An exposed β-strand poses a double chemical problem: its backbone needs hydrogen-bond partners, while its nonpolar side chains need cover from water. The target here, an Enterococcus NAD(P)/FAD-dependent oxidoreductase (possibly just one domain), presents such a strand to a 77-residue minibinder. Nothing was measured; all structures and outcomes are computed predictions.

Target: RGTDADRLKSFLEEKNPQHVVILGAGVMGLELAENFKHRGLDVTLIDQLPQVAFPYDPEIADLVYDKLLKEGLAVHLETRVTEIRDKGREIVLSDGSVLSADMLIFAVGVSPNNEVV

Starting binder: SNLPPGYQEFGLVIGIIDPDFPQDYLKLIQAINNGASKEEIERLFEKLEKEVEKYPEEYAEMIRESLEKMRKVVRSQ

Computed backbone of the complex, before any changes:
Amino acid sequence: RGTDADRLKSFLEEKNPQHVVILGAGVMGLELAENFKHRGLDVTLIDQLPQVAFPYDPEIADLVYDKLLKEGLAVHLETRVTEIRDKGREIVLSDGSVLSADMLIFAVGVSPNNEVV
Amino acid sequence: SNLPPGYQEFGLVIGIIDPDFPQDYLKLIQAINNGASKEEIERLFEKLEKEVEKYPEEYAEMIRESLEKMRKVVRSQ
């Protein structure tokens, strides 16, 4: 926790990014997004699910979503990343659009055996 | 709980250092979640572990730890 945060802080100070794209709007992605926004960066969240904050109830997720937009974050739901180009600076979305980013962060969920259950 | 069995979130900062790592990490996540063979998934882990050598050692250590935690979760299923 502390060590990872220190490494990230050093990276941010060295590279001075202006726009961060976060793949995943679950609990971890939201925590990172709030931190970066408080640091003054532009933040874009992308998630293939129809809600942020999975697995919270949709009602709670809607409140979080509204708060994120009010705070000026860009949020792309029901959207997948289909390709990453130019060393992470170009992120191709499932709707065909392309985002540019100075930093790319993965905050993704993994469910290795979800079809059996 | 609404969490699917075996669901875990993994965070990884991908800086603008290596041209291949972000794309290959995305492929690994997709392969795991789409139920690719154990051989294919392990091949992707090994590829990423080689690519991480291009990163400054402090970041490389963090990435290796994240990859190993993910590998253990995949193997436990």

The binder pairs its own strand with target residues Leu104 to Val110, with helices packing alongside. Below, mutated residues belong to the binder, and the residues they contact belong to the target.

## Design 1

Valine goes in place of Gly11, which grazes Met28, Phe106 and Ala107, and serine in place of Pro19, which rests on Lys87. The variant behaves in prediction as a greatly improved binder and becomes the running best. Val11 packs against Met28 and Ala107, plausibly filling a gap and stiffening the strand. Ser19 may also contribute, as neighbouring binder Asp20 gains a salt bridge to Lys87.

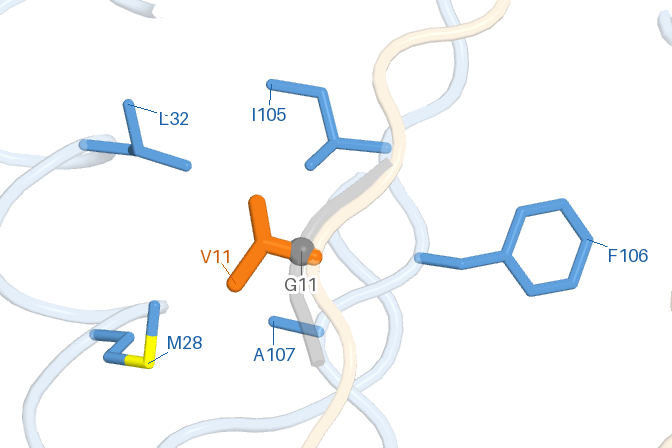
Valine in place of Gly11 near Met28 and Ala107, with the old side chain gray, the new orange and target residues blue. Each close-up shows one of several predicted models, with close polar atoms joined by dashes; the description keeps to bonds found in a majority of the models.

## Design 2

Threonine is tried in place of Ile17, which brushes Lys15 and Lys87, with tryptophan in place of Tyr25, which lies against Phe106. Following these mutations, the binder is expected to bind about as tightly as the running best, which stays. Thr17 remains peripheral, and Trp25 preserves the aromatic contact.

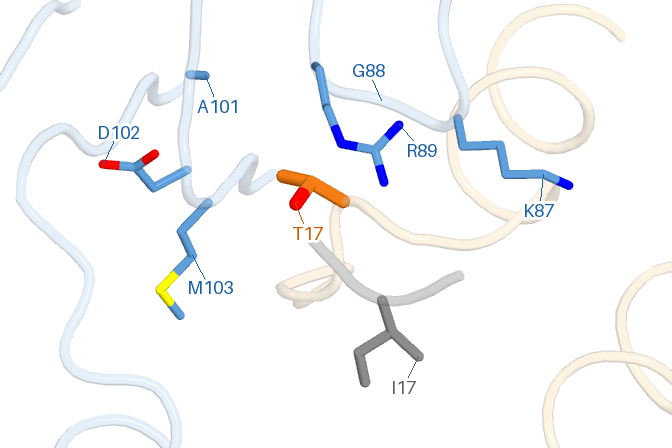
Threonine in place of Ile17 near Lys87 and Arg89, with the old binder overlaid on the new pose.

## Design 3

This design has tyrosine in place of Leu3, which contacts Phe54, and asparagine in place of Gln77, which contacts Pro112. Predicted affinity stands about level with the running best, so neither is kept. Tyr3 adds Pro55 and Asn77 hydrogen-bonds to Asn113, but these terminal contacts seem to matter little.

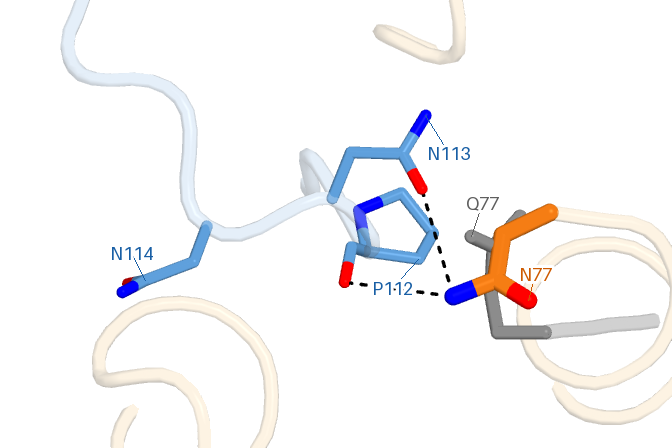
Asparagine in place of Gln77 near Pro112 and Asn113.

## Design 4

Isoleucine goes in place of Val13, which meets Leu8, Met103 and Ile105, and leucine in place of Ile16, which meets Gly88, Arg89, Asp102 and Met103. This yields a binder predicted to grip more firmly, and both mutations are carried forward. Ile13 retains Met103 and Ile105, Leu16 trades Met103 for Leu104, and binder Pro22 also reaches Leu104. A closer nonpolar fit is likely, though neither mutation is isolated.

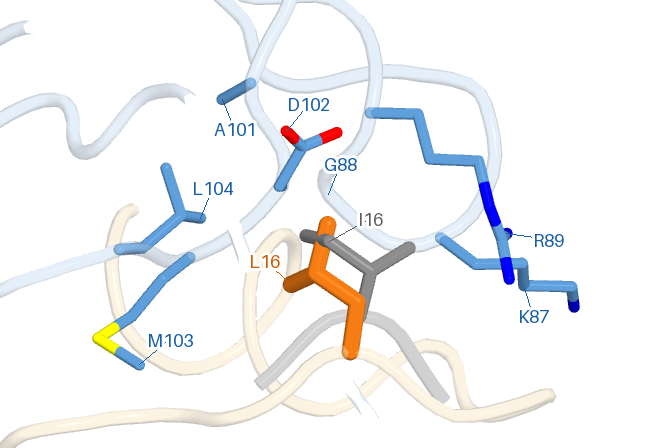
Leucine in place of Ile16 among Gly88, Arg89, Asp102 and Leu104.

## Design 5

Alanine is put in place of Pro4, which skims Ser111, and tyrosine in place of Leu16, which nestles among Gly88, Arg89, Asp102 and Leu104. The variant is modelled as a compromised binder. Ala4 only grazes Asn114, and Tyr16 keeps just Arg89, suggesting that its ring is too large for this niche.

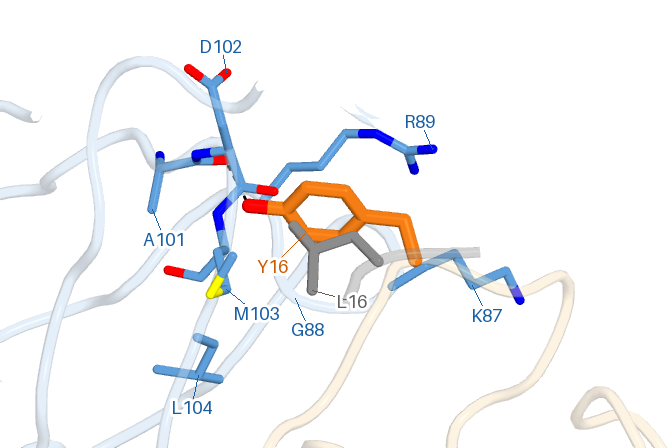
Tyrosine in place of Leu16 near Gly88, Arg89, Asp102 and Leu104.

## Design 6

Tyrosine appears in place of Asp20, the salt-bridge partner of Lys87, and glutamine in place of Glu58, which has no lasting contact. Following these mutations, the binder is predicted to bind far less tightly. Gln58 hydrogen-bonds to Glu14, but Tyr20 finds no stable partner. Losing the charge pair is the likeliest cause.

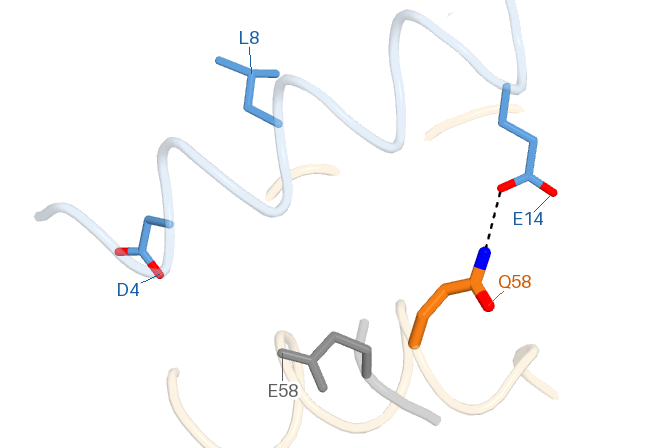
Glutamine in place of Glu58 near Glu14.

## Design 7

Lysine goes in place of the unengaged Glu58, and alanine in place of Val73, which lightly touches Val110 and Pro112. Computed affinity falls below that of the running best. Lys58 forms a salt bridge with Glu14, while Ala73 loses contact. An exposed charge pair may not repay lost nonpolar cover, or Glu58 itself may matter, since both its replacements accompany declines.

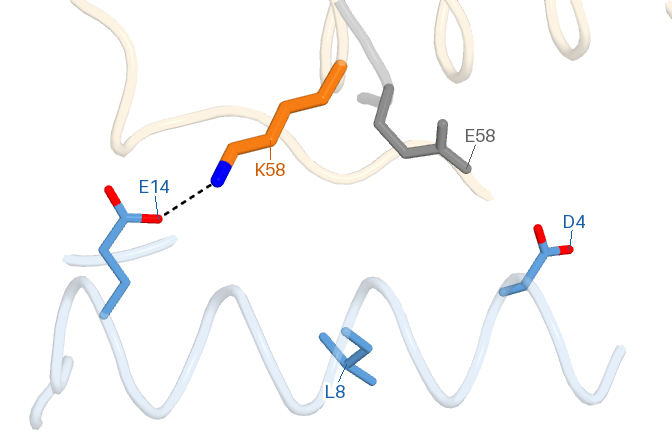
Lysine in place of Glu58 near Glu14.

## Design 8

Phenylalanine is tried in place of Pro5, which grazes Ser111, with tyrosine in place of Leu12, whose backbone pairs with Phe106. This yields a binder expected to grip less firmly. Phe5 finds no partner, Tyr12 only brushes Ile105 and Phe106, and the backbone bond passes to binder Val11. Packing thins along the strand, suggesting that the bulkier ring disturbs its alignment.

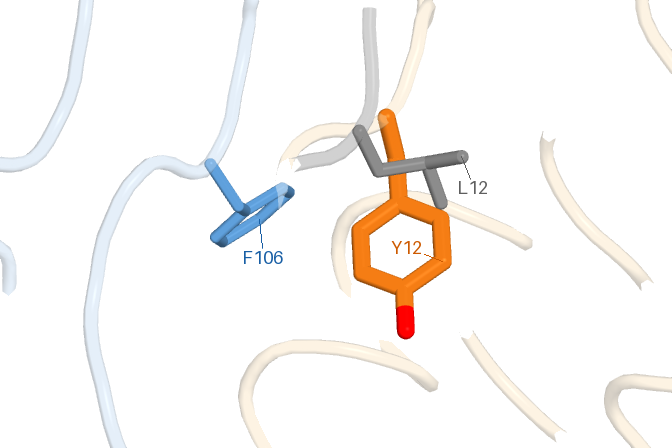
Tyrosine in place of Leu12 near Phe106.

## Design 9

Proline goes in place of Ser1, which skims Pro55, and lysine in place of Ile13, which sits on Met103 and Ile105. The variant behaves in prediction as a weaker binder. Pro1 is disengaged, and Lys13 lies against Leu8 and Ile105, leaving Met103. A charge is probably costly in such oily surroundings.

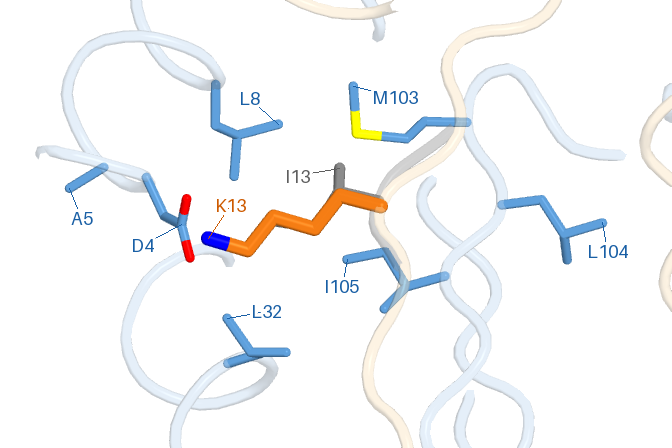
Lysine in place of Ile13 near Leu8, Met103 and Ile105.

## Design 10

Tyrosine is placed both in place of Ile13, on Met103 and Ile105, and in place of Asp18, which brushes Lys87. Following these mutations, the binder is expected to bind less tightly. Tyr13 spreads across Asp4, Leu8, Leu32 and Ile105, and Tyr18 meets Arg89, but binder Pro22 leaves Gly88 and Leu104. The added bulk may displace existing packing.

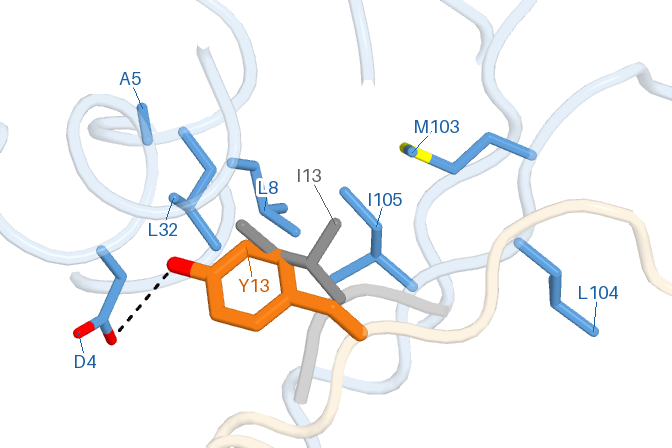
Tyrosine in place of Ile13 among Asp4, Leu8, Leu32 and Ile105.

## Design 11

This design has asparagine in place of Ser19, which grazes Lys87, and tryptophan in place of Tyr59, which covers Leu8 and Phe11. Predicted affinity stands below that of the running best. Asn19 remains marginal, while Trp59 keeps Phe11 but loses Leu8, perhaps fitting this target helix less well.

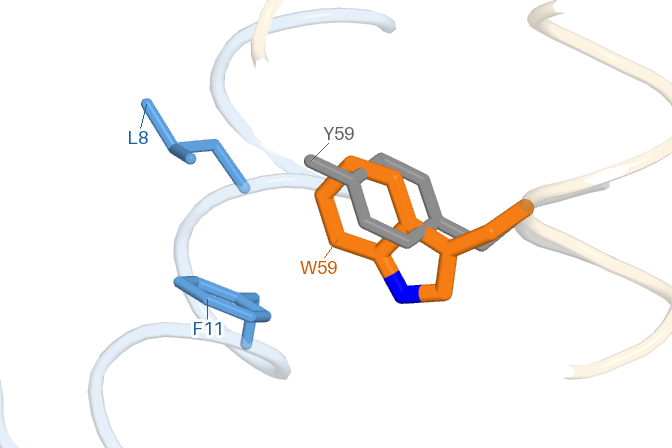
Tryptophan in place of Tyr59 near Leu8 and Phe11.

## Design 12

Aspartate goes in place of Leu16, in its niche by Gly88, Arg89, Asp102 and Leu104, and alanine in place of Gln30, which skims Val81 and Thr82. The resulting binder is predicted to grip less firmly. Ala30 loses contact, and Asp16 forms a salt bridge with Arg89 as binder Asp20 loses its bridge to Lys87. The new charge apparently cannot replace leucine's packing.

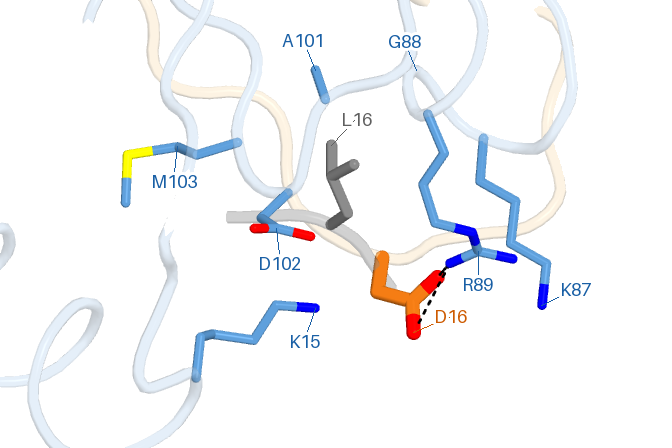
Aspartate in place of Leu16 near Lys87, Arg89 and Asp102.

## Design 13

Tyrosine is put in place of Ser19, which brushes Lys87, and histidine in place of Ile32, which grazes Val110 and Pro112. The variant is modelled as roughly equivalent to the running best, which stays. Tyr19 remains peripheral, and His32 hydrogen-bonds to the Asn114 backbone. That gain may be offset by binder Val13's neighbour, Ile14, losing its backbone bond to Leu104.

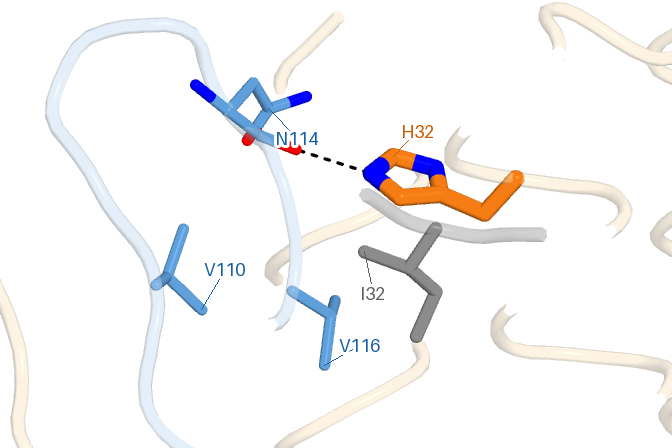
Histidine in place of Ile32 near Val110 and Asn114.

## Design 14

Alanine is tried in place of Tyr7, which lies over Gly109, with isoleucine in place of Met70, which skims Val110. Following these mutations, the binder is predicted to bind less tightly. Ala7 only brushes Val110, and Ile70 disengages. Removing the ring probably uncovers the flat surface at Gly109.

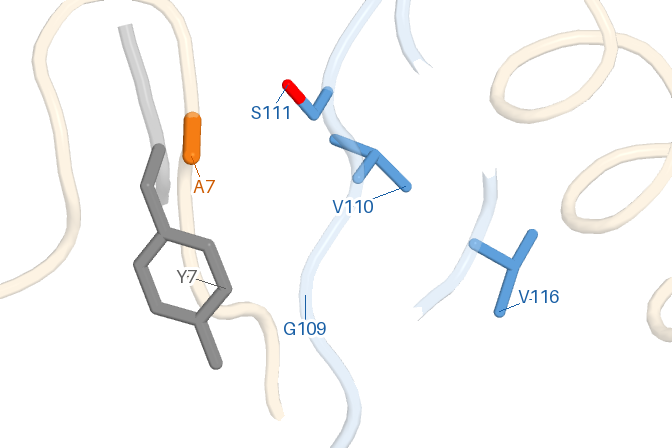
Alanine in place of Tyr7 near Gly109 and Val110.

## Design 15

Aspartate again goes in place of Leu16, by Gly88, Arg89, Asp102 and Leu104, now with isoleucine in place of Asn33, which touches Val110 and hydrogen-bonds to the Gly109 and Ser111 backbone. Computed affinity stands below that of the running best. Asp16 pairs with Arg89, while Ile33 meets Val116 but cannot make those hydrogen bonds. The repeated decline casts suspicion on aspartate, perhaps because target Asp102 lies close.

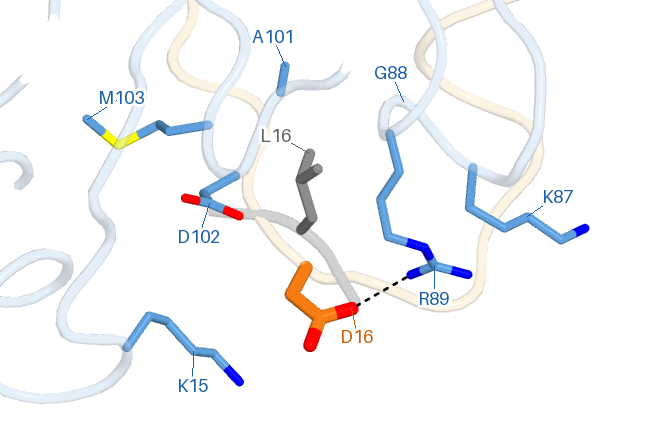
Aspartate in place of Leu16 near Arg89 and Asp102.

## Design 16

Valine goes in place of Ile14, which pairs with the Leu104 backbone and touches Phe106, and proline in place of Leu16, among Gly88, Arg89, Asp102 and Leu104. This yields a binder predicted to grip more firmly, and it becomes the running best. Val14 adds packing on Leu104, while Pro16 retains Gly88, Arg89 and Asp102. Binder Gly15 and Ile17 gain backbone bonds to Leu104 and Lys87, respectively, although binder Asn33 loses its hydrogen bonds. Proline may hold the loop in a shape that extends the pairing.

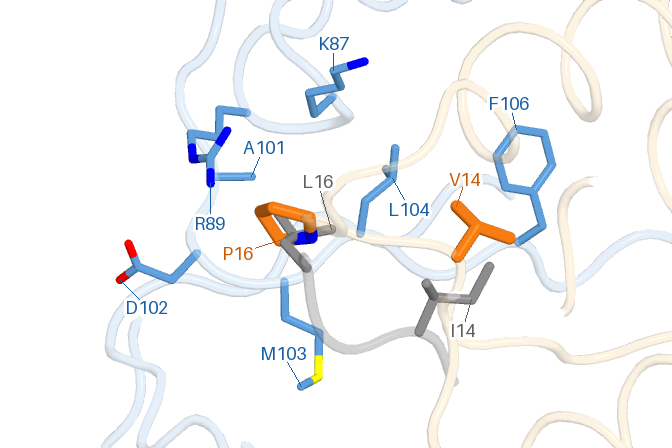
Proline in place of Leu16 and valine in place of Ile14 near Arg89, Asp102, Leu104 and Phe106.

## Design 17

Methionine is put in place of Ile13, now touching Leu8, Phe11, Met103 and Ile105, and valine in place of Pro22, which rests on Lys87 and Gly88. The variant behaves in prediction as a severely compromised binder. Met13 keeps the same partners, but Val22 turns to Ile84, Leu104 and Phe106, and the binder shifts position. Proline may be needed to seat its helix, though methionine's flexibility could also contribute.

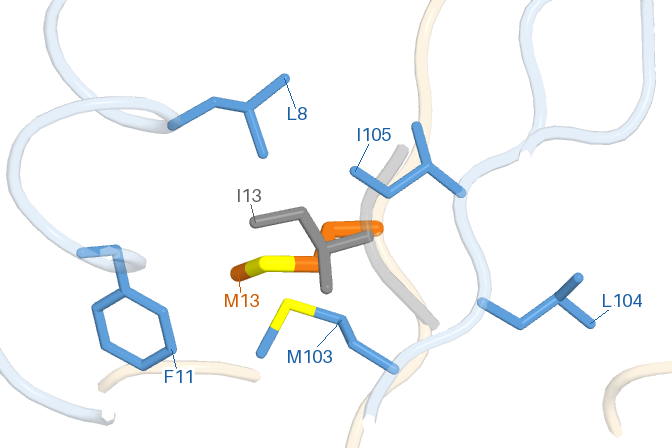
Methionine in place of Ile13 among Leu8, Phe11, Met103 and Ile105.

## Design 18

Alanine goes in place of Pro22, on Lys87 and Gly88, and aspartate in place of Tyr25, on Phe106. Following these mutations, the binder is expected to bind far less tightly. Ala22 only grazes Ile84 and Phe106, while Asp25 presses a charge against Phe106. Either could be responsible, since proline is again lost and a nonpolar surface gains an ill-suited partner.

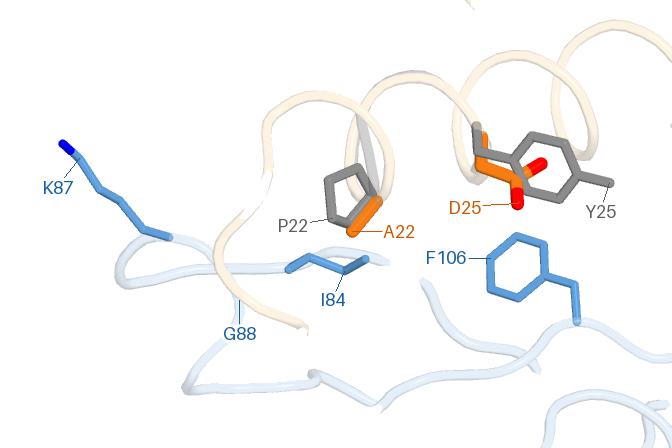
Alanine in place of Pro22 and aspartate in place of Tyr25 near Lys87, Gly88 and Phe106.

## What the predictions favor

Design 16 is the overall best, predicted to bind far better than the starting binder. It carries Val11, Ile13, Val14, Pro16 and Ser19.

Final binder: SNLPPGYQEFVLIVGPIDSDFPQDYLKLIQAINNGASKEEIERLFEKLEKEVEKYPEEYAEMIRESLEKMRKVVRSQ

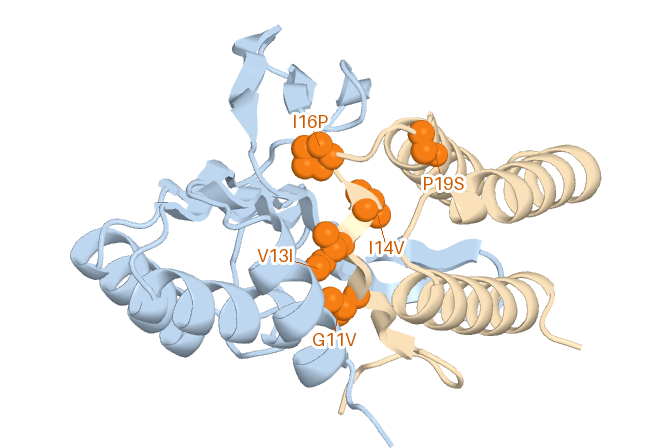
The final complex, with the target pale blue, the binder pale orange and side chains differing from the start as orange spheres.

The predictions favor a binder strand paired with target Leu104, Phe106, Val108 and Val110, carrying β-branched nonpolar side chains at binder positions 11, 13 and 14. Position 16 suits a compact nonpolar residue, with proline in the best design. Around this core, they favor binder Asp20 opposite target Lys87, proline at 22, and aromatic rings at binder positions 7, 25 and 59, covering target Gly109, Phe106 and Phe11, respectively.

Because mutations came in pairs, individual assignments remain inferences. The patterns to avoid are large rings at binder positions 12, 13 and 16, charges at 13, 16 and 25, and giving up close packing for peripheral polar contacts.